Editing a nanobody against a prophage protein

The target was a prophage protein, or possibly one domain of it: MHIKPKVEVNQLNFLASQKVVSFTQTIDSTNYNVKTDELGHKVIPAGTVFPTNDDKAIGVTYNEVDVTNGPQPVAVIQEGWLLGQRLPVVPTTAAITAMSTIHFKDIADLNTDAGSGE

The starting nanobody, numbered sequentially along its chain: QVQLVESGGGLVQTGDSLRLSCAASGRFDKLMIVGWFRQAPGKERELVAAIFWLVGNTYYADFAKGRFTISRDNAKNMLYLRMSSLKPEDTAVYYCAAAPPFAAMNRLDRYIYWGQGTQVTVSS

Predicted complex (target, then binder):
């Protein structure tokens, strides 16, 4: 039996409302926001603007996903109210415009183009 | 705390169907990810299927695709696993488990709440 390390998921709740519509998409390790964790796994954080943080954006990933072993399904929110300051990378103005059915409750405080938290 | 209680296990024949149930209670958060794991004697615990409670998206291990269906009843706080075309290889203790919101449903180490397990035995 493996010794299971304590796991904490540190993503802040970025849903301004639980009334969201999501669709399953495929994501893999070529995604721009992939991170390598301390175990060497390739993980894409929840709240990733998908597929890219630009005018091609269609939505925001709902869940973290481990893509180390190839493409994986991910839930992508395409309609709803979110808190953009809580996302791991703040959406660009182009992405916000492209995602016309996603609304950011904190839009007035959102610093979209001044150095997204890469 | 989240409490998870499985039921519906038992002894069945090869080819039979069986439905497992898991009652969720306590401070259950609809943002959680809930799933079924199984552990056969001498083997490691493995994911069978998972569901995002709020949005309904599902994930299945390869051995489960086409044979098993995960579902939930939001009104009753119940998780289900319908298993069909059962084989002796499906003999295991089946566990209901929950992971915190936004976690990867394909990572065992994300699941922090566990039920006591229910035995499924499939005879030849």
């Amino acid at each position: 039996m493996h010794i299971k390390p304590k796991v904490e998921v540190n993503q802040l709740n970025f849903l301004a409302s639980q009334k969201v519509v999501s669709f399953t998409q495929t994501i893999d390790s070529t995604n721009y926001n992939v991170k390598t964790d301390e175990l060497g796994h390739k993980v894409i954080p929840a709240g990733t603007v998908f597929p890219t943080n630009d005018d091609k954006a269609i939505g925001v990933t709902y869940n973290e996903v481990d893509v180390t072993n190839g493409p994986q399904p991910v839930a992508v929110i395409q309609e709803g109210w979110l808190l953009g300051q809580r996302l791991p990378v703040v959406p660009t103005t182009a992405a916000i415009t492209a995602m016309s059915t996603i609304h950011f409750k904190d839009i007035a405080d959102l610093n979209t183009d001044a150095g997204s938290g890469e | 705390q989240v409490q998870l209680v499985e039921s519906g296990g038992g002894l069945v024949q090869t080819g039979d169907s069986l439905r497992l149930s898991c009652a969720a209670s306590g401070r259950f958060d609809k943002l959680m990810i809930v799933g079924w794991f199984r552990q056969a004697p001498g083997k490691e615990r493995e994911l069978v299927a998972a569901i995002f409670w709020l949005v309904g998206n599902t994930y299945y291990a390869d051995f489960a695709k086409g044979r098993f269906t995960i579902s939930r009843d939001n009104a009753k706080n119940m998780l289900y696993l319908r298993m069909s075309s059962l084989k002796p290889e499906d003999t295991a203790v089946y566990y209901c488990a929950a992971a915190p919101p936004f976690a990867a449903m394909n990572r065992l180490d994300r699941y922090i709440y566990w039920g006591q397990g229910t035995q499924v035995t499939v005879s030849s």

None of these binders was made or tested, and all structures and outcomes are predictions.

The first trial was Asn57→Gln/Ala104→Ser. In the binder's CDR2, Asn57 had hydrogen-bonded to target Ser22 and Thr24 and rested on Ala75. In CDR3, Ala104 had touched target Glu64 and Val65, its backbone bonding to Glu64. As for this pair, the binder ended up with better predicted binding, and it became the parent sequence. Gln57 kept the hydrogen bonds and also packed against target Ser22 and Phe23, while Ser104 held on to Glu64. Glutamine's longer reach may have helped, as may serine's polarity beside an acid.

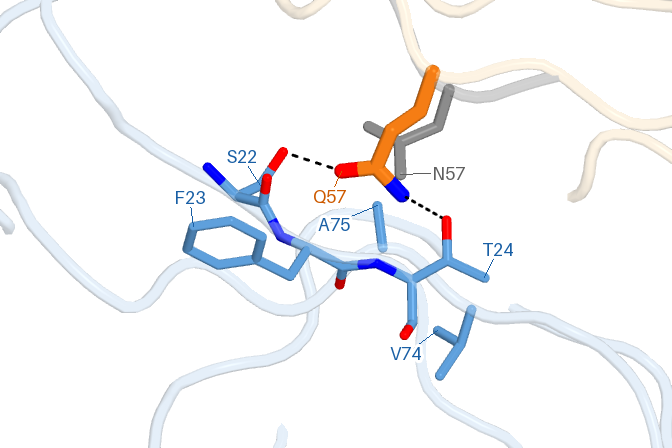
Asn57→Gln near target Ser22, Thr24 and Ala75, with the old side chain gray, the new one orange and target residues blue. Here and below, any dashes link polar atoms that lie close in one sampled model; some don't hold up in repeat predictions, and the text doesn't count them.

Next came Val34→Met/Arg110→Lys. Val34, in CDR1, had made no lasting target contact, and Arg110, in CDR3, had formed a salt bridge with target Glu64. In summary, the model predicted a setback. Met34 stayed clear of the target, Lys110 kept the bridge, and binder Ser104 rearranged its bonds to Glu64. These contacts did not explain the loss.

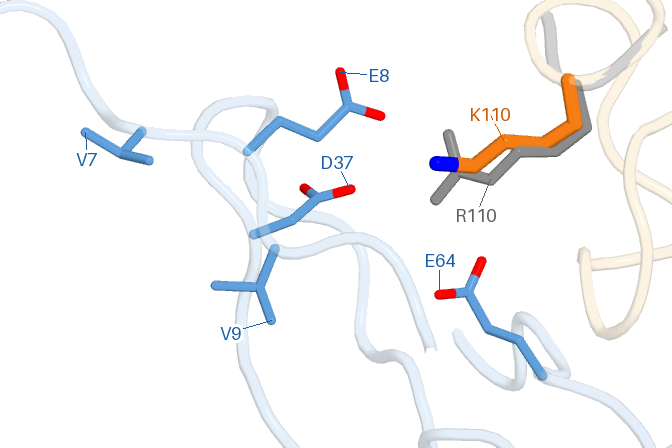
Arg110→Lys near target Val7, Asp37 and Glu64.

The third trial was Ser104→Val/Ile112→Val. Ser104 had bonded to target Glu64, and Ile112, also in CDR3, had leaned on target Lys6. Against the target, this form was predicted to perform far worse than the parent sequence. Val104 touched target Glu64 and Val65 without the backbone hydrogen bond, and Val112 only grazed target Pro5 and Val7. A branched side chain may have crowded a spot where alanine and serine fitted.

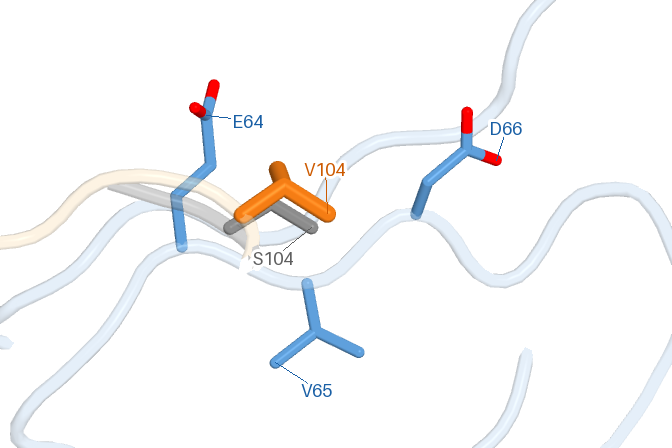
Ser104→Val near target Glu64, Val65 and Asp66.

Ser104→Arg/Tyr111→Pro changed the same serine beside target Glu64, along with a CDR3 tyrosine that had brushed target Lys6. With these edits, predicted binding came out far weaker. The model could not place the binder reliably, leaving no contacts to read. Arginine may have been too bulky, or proline may have bent the loop.

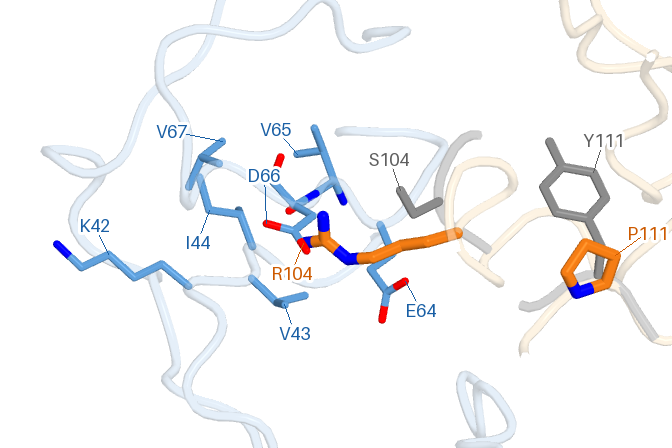
Ser104→Arg/Tyr111→Pro laid onto the parent's pose, near target Glu64, Val65 and Asp66.

Then came Phe52→Asn/Phe102→Val. Phe52, in CDR2, had packed against target Tyr62, Asn63 and Ala75. Phe102, in CDR3, had nestled among target Gln11, Asn13, Phe14, Leu15, Ala46 and Tyr62, pairing its backbone with that of Glu64. The binder ended up far worse in the prediction. Again no dependable pose emerged, probably because losing both rings removed much of the nonpolar surface that seated it.

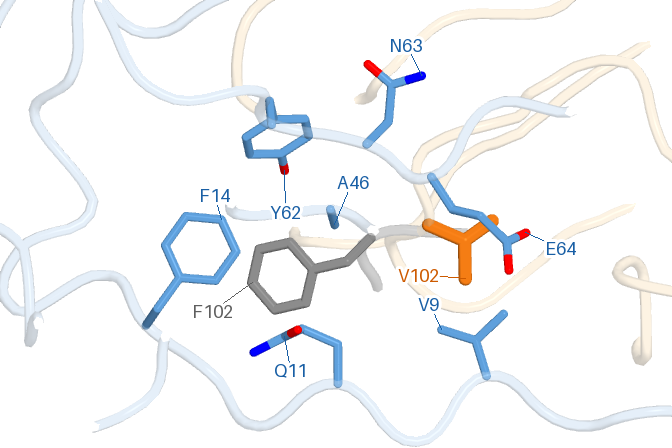
Phe102→Val laid onto the parent's pose, near target Phe14, Ala46 and Tyr62.

The sixth trial, Phe52→Leu/Gln57→Val, replaced the ring on target Tyr62 and the glutamine bonded to target Ser22 and Thr24. The computed verdict was an improvement, and this became the parent sequence. Leu52 kept target Tyr62 and Asn63, while Val57 gave up the hydrogen bonds and rested on Ala75. Binder Leu54 gained packing on target Tyr62, binder Val55 on target Ser22, and Ser104 added a bond to the Glu64 backbone. Smaller side chains may have let CDR2 settle closer, though neither edit was tried alone.

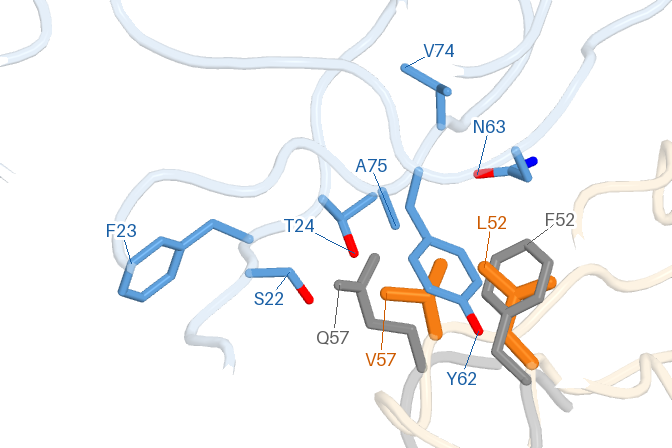
Phe52→Leu/Gln57→Val near target Ser22, Thr24, Tyr62 and Ala75.

In Leu54→Thr/Phe102→Asn, the CDR2 leucine had lain against target Gln18 and Tyr62, and the phenylalanine had filled the pocket around target Phe14. This form was expected to perform far worse than the parent sequence. Thr54 lost touch with the target. Asn102 kept its backbone pairing and bonded to the target's Tyr62 backbone, but packed only on Ala46. A hydrogen bond was probably poor payment for so much lost packing.

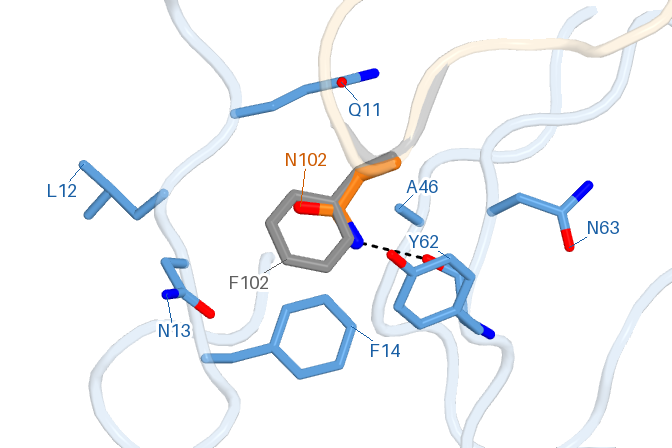
Phe102→Asn near target Phe14, Ala46 and Tyr62.

Asn106→Tyr/Arg107→Lys followed, both in CDR3. Asn106 had bonded to the backbone of target Asp66, and Arg107 had formed salt bridges with target Asp37 and Asp66. Modelled binding came out weaker. Tyr106 traded its bond for packing on target Val65 and Gln72, Lys107 bridged only to Asp66, and binder Ser104 lost its side-chain bonds to Glu64. Arginine's broad charged tip may span neighboring acids better than lysine's.

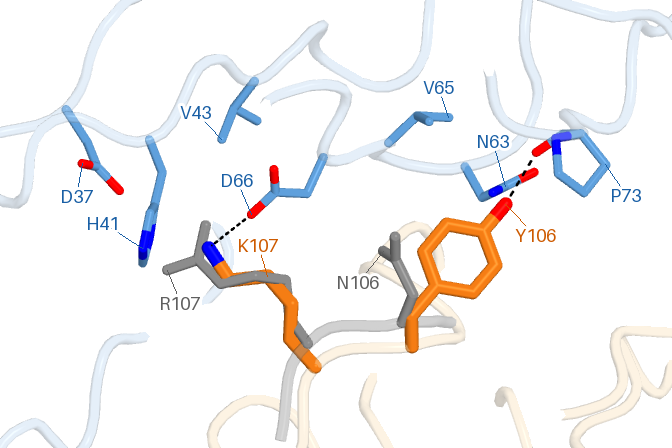
Asn106→Tyr/Arg107→Lys near target Asp37, Val65 and Asp66.

The ninth trial was Leu52→Phe/Asn106→Asp. Leu52 had touched target Tyr62 and Asn63, and Asn106 the backbone of target Asp66. As for this variant, it ended up with far poorer predicted binding. Phe52 regained target Ala75, but binder Leu54 came off Tyr62, and Asp106 merely grazed target Gln72. Phenylalanine had served in earlier parents, so I suspect the aspartate, which cannot donate asparagine's hydrogen bond and brought negative charge to an acidic patch.

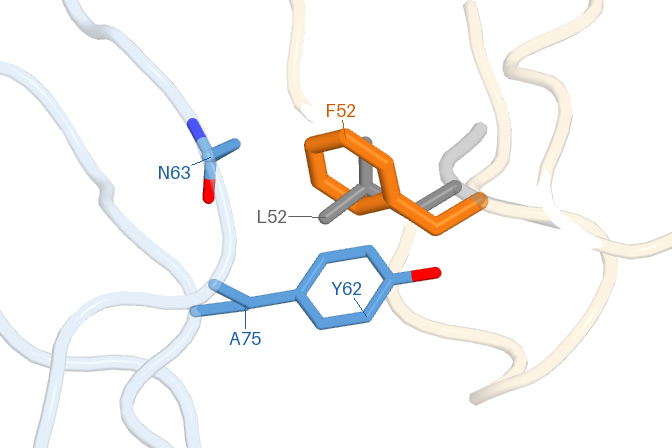
Leu52→Phe near target Tyr62, Asn63 and Ala75.

Val57→Ile/Phe102→Trp enlarged the residue on target Ala75 and the ring in the target's Phe14 pocket. In summary, the predicted change was neutral, and the parent sequence stayed. Ile57 added target Ser22 and Phe23. Trp102 kept most of the pocket and bonded to the target's Gln11 backbone but lost Ala46, while binder Leu31 left target Gln18. The pocket apparently accepted another large aromatic, with gains and losses perhaps cancelling.

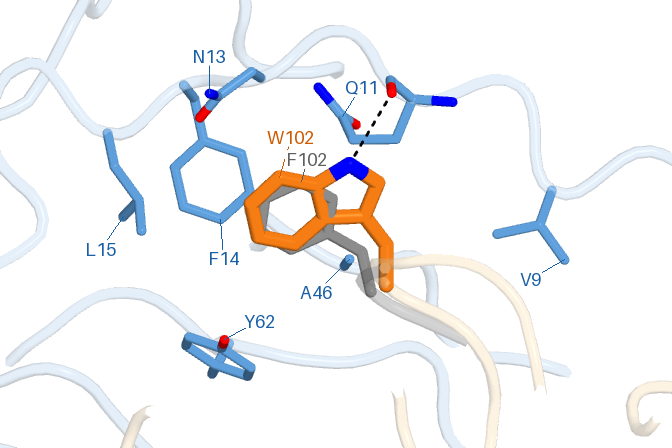
Phe102→Trp near target Gln11, Phe14, Ala46 and Tyr62.

Lys30→Phe/Leu31→Val lay in CDR1, where Lys30 had had no stable contact and Leu31 had packed against target Gln18. Against the target, this form was predicted to do worse than the parent sequence. Phe30 skimmed target Gln18 and Tyr62, and Val31 exchanged its packing for a backbone bond to Tyr62. The new ring may have been left exposed, with little to bury it.

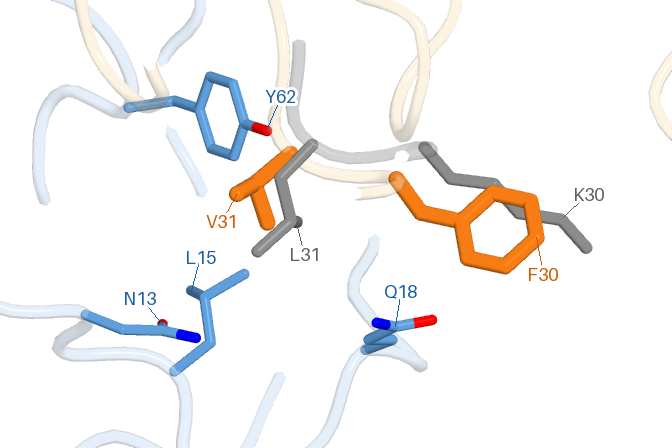
Lys30→Phe/Leu31→Val near target Leu15, Gln18 and Tyr62.

The twelfth trial was Val57→Asn/Ile112→Val. Val57 had rested on target Ala75, while Ile112 had no persistent contact in this parent. With these edits, computed binding came out about equal, and neither was kept. Asn57 restored the hydrogen bonds to target Ser22 and Thr24, binder Val55 slipped off Ser22, and Val112 brushed target Pro5, Lys6 and Val7. Position 57 seemed to accept polar and nonpolar residues alike, and the earlier loss with Val112 now pointed more toward Val104.

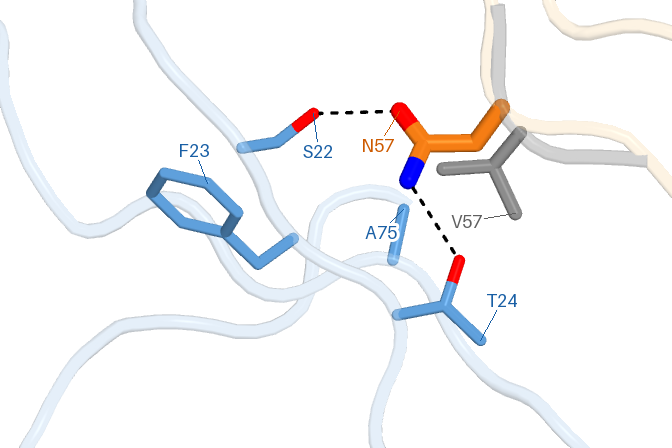
Val57→Asn near target Ser22, Thr24 and Ala75.

Leu31→Asn/Arg110→Lys changed the leucine on target Gln18 and the arginine paired with target Glu64. The binder ended up with much the same predicted binding, so the parent sequence stood. Asn31 hydrogen-bonded to target Tyr62 and Lys110 kept the salt bridge. Binder Arg107 gained target His41, while Ser104 lost some of its hold on Glu64. Lysine appeared tolerable here, casting suspicion on Met34 in the second trial, although parent and partner edit both differed.

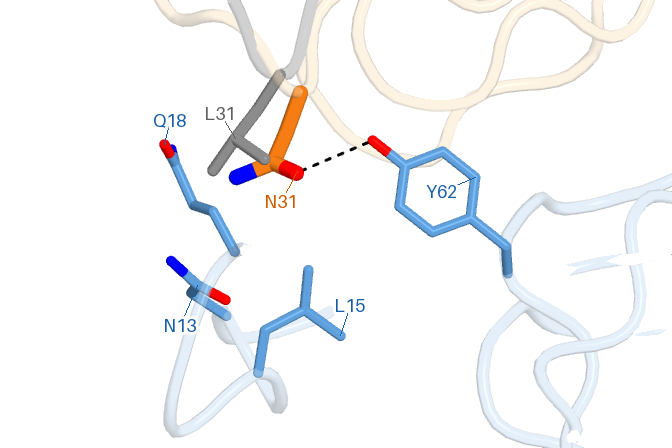
Leu31→Asn near target Gln18 and Tyr62.

In Leu54→Ala/Asn106→Tyr, the leucine had covered target Gln18 and Tyr62, and the asparagine had bonded to target Asp66. The modelled result was a setback. Ala54 scarcely reached Tyr62. This time Tyr106 kept the bond and packed on target Asp66 and Gln72, and binder Arg110 gained a bridge to target Asp37, but Ser104 again lost its side-chain bonds to Glu64. Either the lost leucine packing or a disturbed CDR3 could have been responsible.

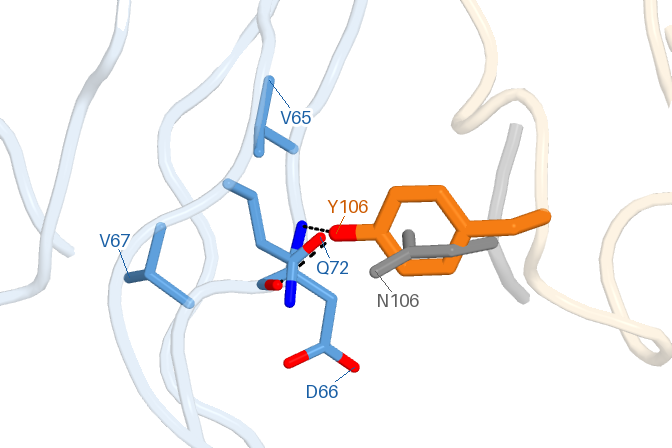
Asn106→Tyr near target Val65, Asp66 and Gln72.

Tyr59→Pro/Asn106→Pro replaced a CDR2 tyrosine lying on target Pro73 and the asparagine at target Asp66. This form was predicted to perform far worse than the parent sequence. Neither proline held a target contact, and binder Ser104 lost its side-chain bonds to Glu64. Proline donates no hydrogen bond and constrains the backbone, so it may have distorted both sites.

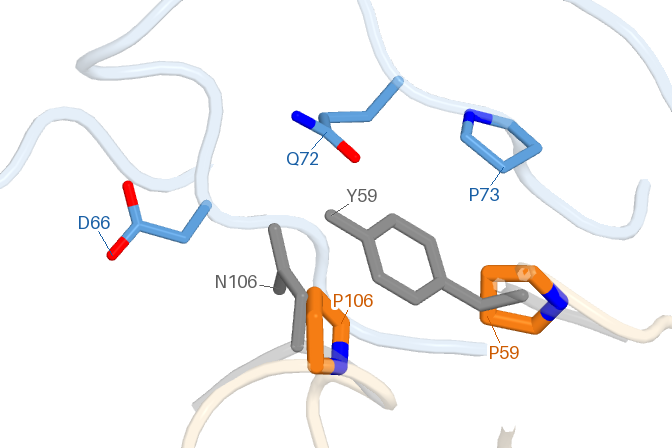
Tyr59→Pro/Asn106→Pro near target Asp66, Gln72 and Pro73.

Phe102→Gln/Asp109→Val altered the ring in the target's Phe14 pocket and a CDR3 aspartate that had lightly touched target Val7 and Leu39. With these edits, expected binding came out far weaker. Gln102 kept the backbone pairing but packed only on target Phe14 and Ala46, while Val109 met target Pro5. A slim, polar side chain probably left the pocket underfilled.

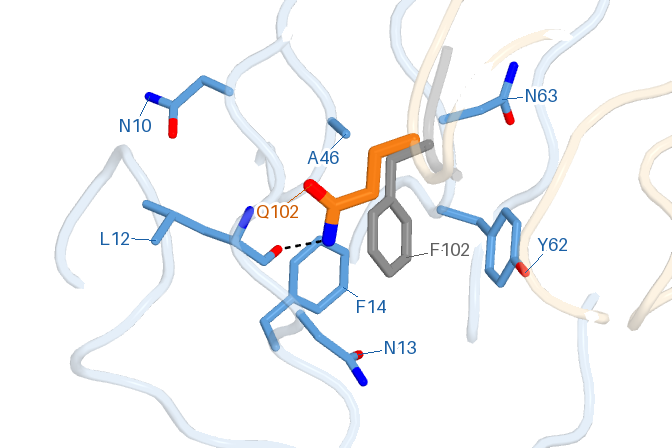
Phe102→Gln near target Phe14, Ala46 and Tyr62.

The best design overall came from the sixth trial. It carried Phe52→Leu/Asn57→Val/Ala104→Ser relative to the start and was predicted to bind far better, with a confidently modelled interface.

Its sequence was: QVQLVESGGGLVQTGDSLRLSCAASGRFDKLMIVGWFRQAPGKERELVAAILWLVGVTYYADFAKGRFTISRDNAKNMLYLRMSSLKPEDTAVYYCAAAPPFASMNRLDRYIYWGQGTQVTVSS

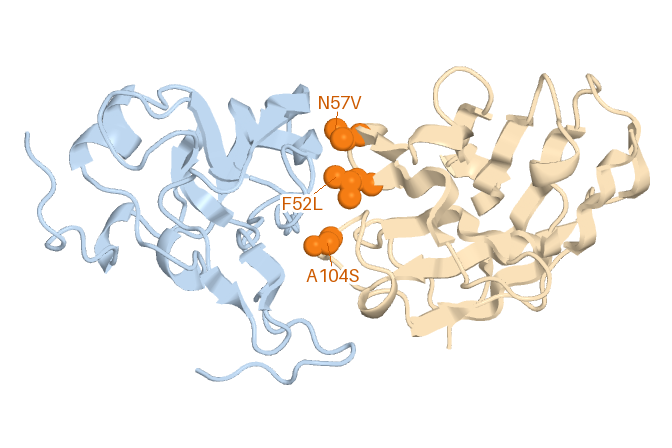
The final complex, with the target pale blue, the binder pale orange and the changed side chains as orange spheres.

So what did this target want? Bearing in mind that edits always came in pairs, the predictions favored a large aromatic at binder position 102, filling the pocket around target Phe14 and Tyr62. They favored leucines at binder positions 52 and 54 against that tyrosine, and Tyr59 on target Pro73, while position 57 was permissive. Along the target's acidic patch of Asp37, Glu64 and Asp66, they favored a small residue such as serine at binder position 104, asparagine at 106, arginine at 107 and a positive charge at 110. They argued against small or polar residues at 102, shortening Leu54, branching or bulk at 104, acid or tyrosine at 106, and new prolines in the binding loops.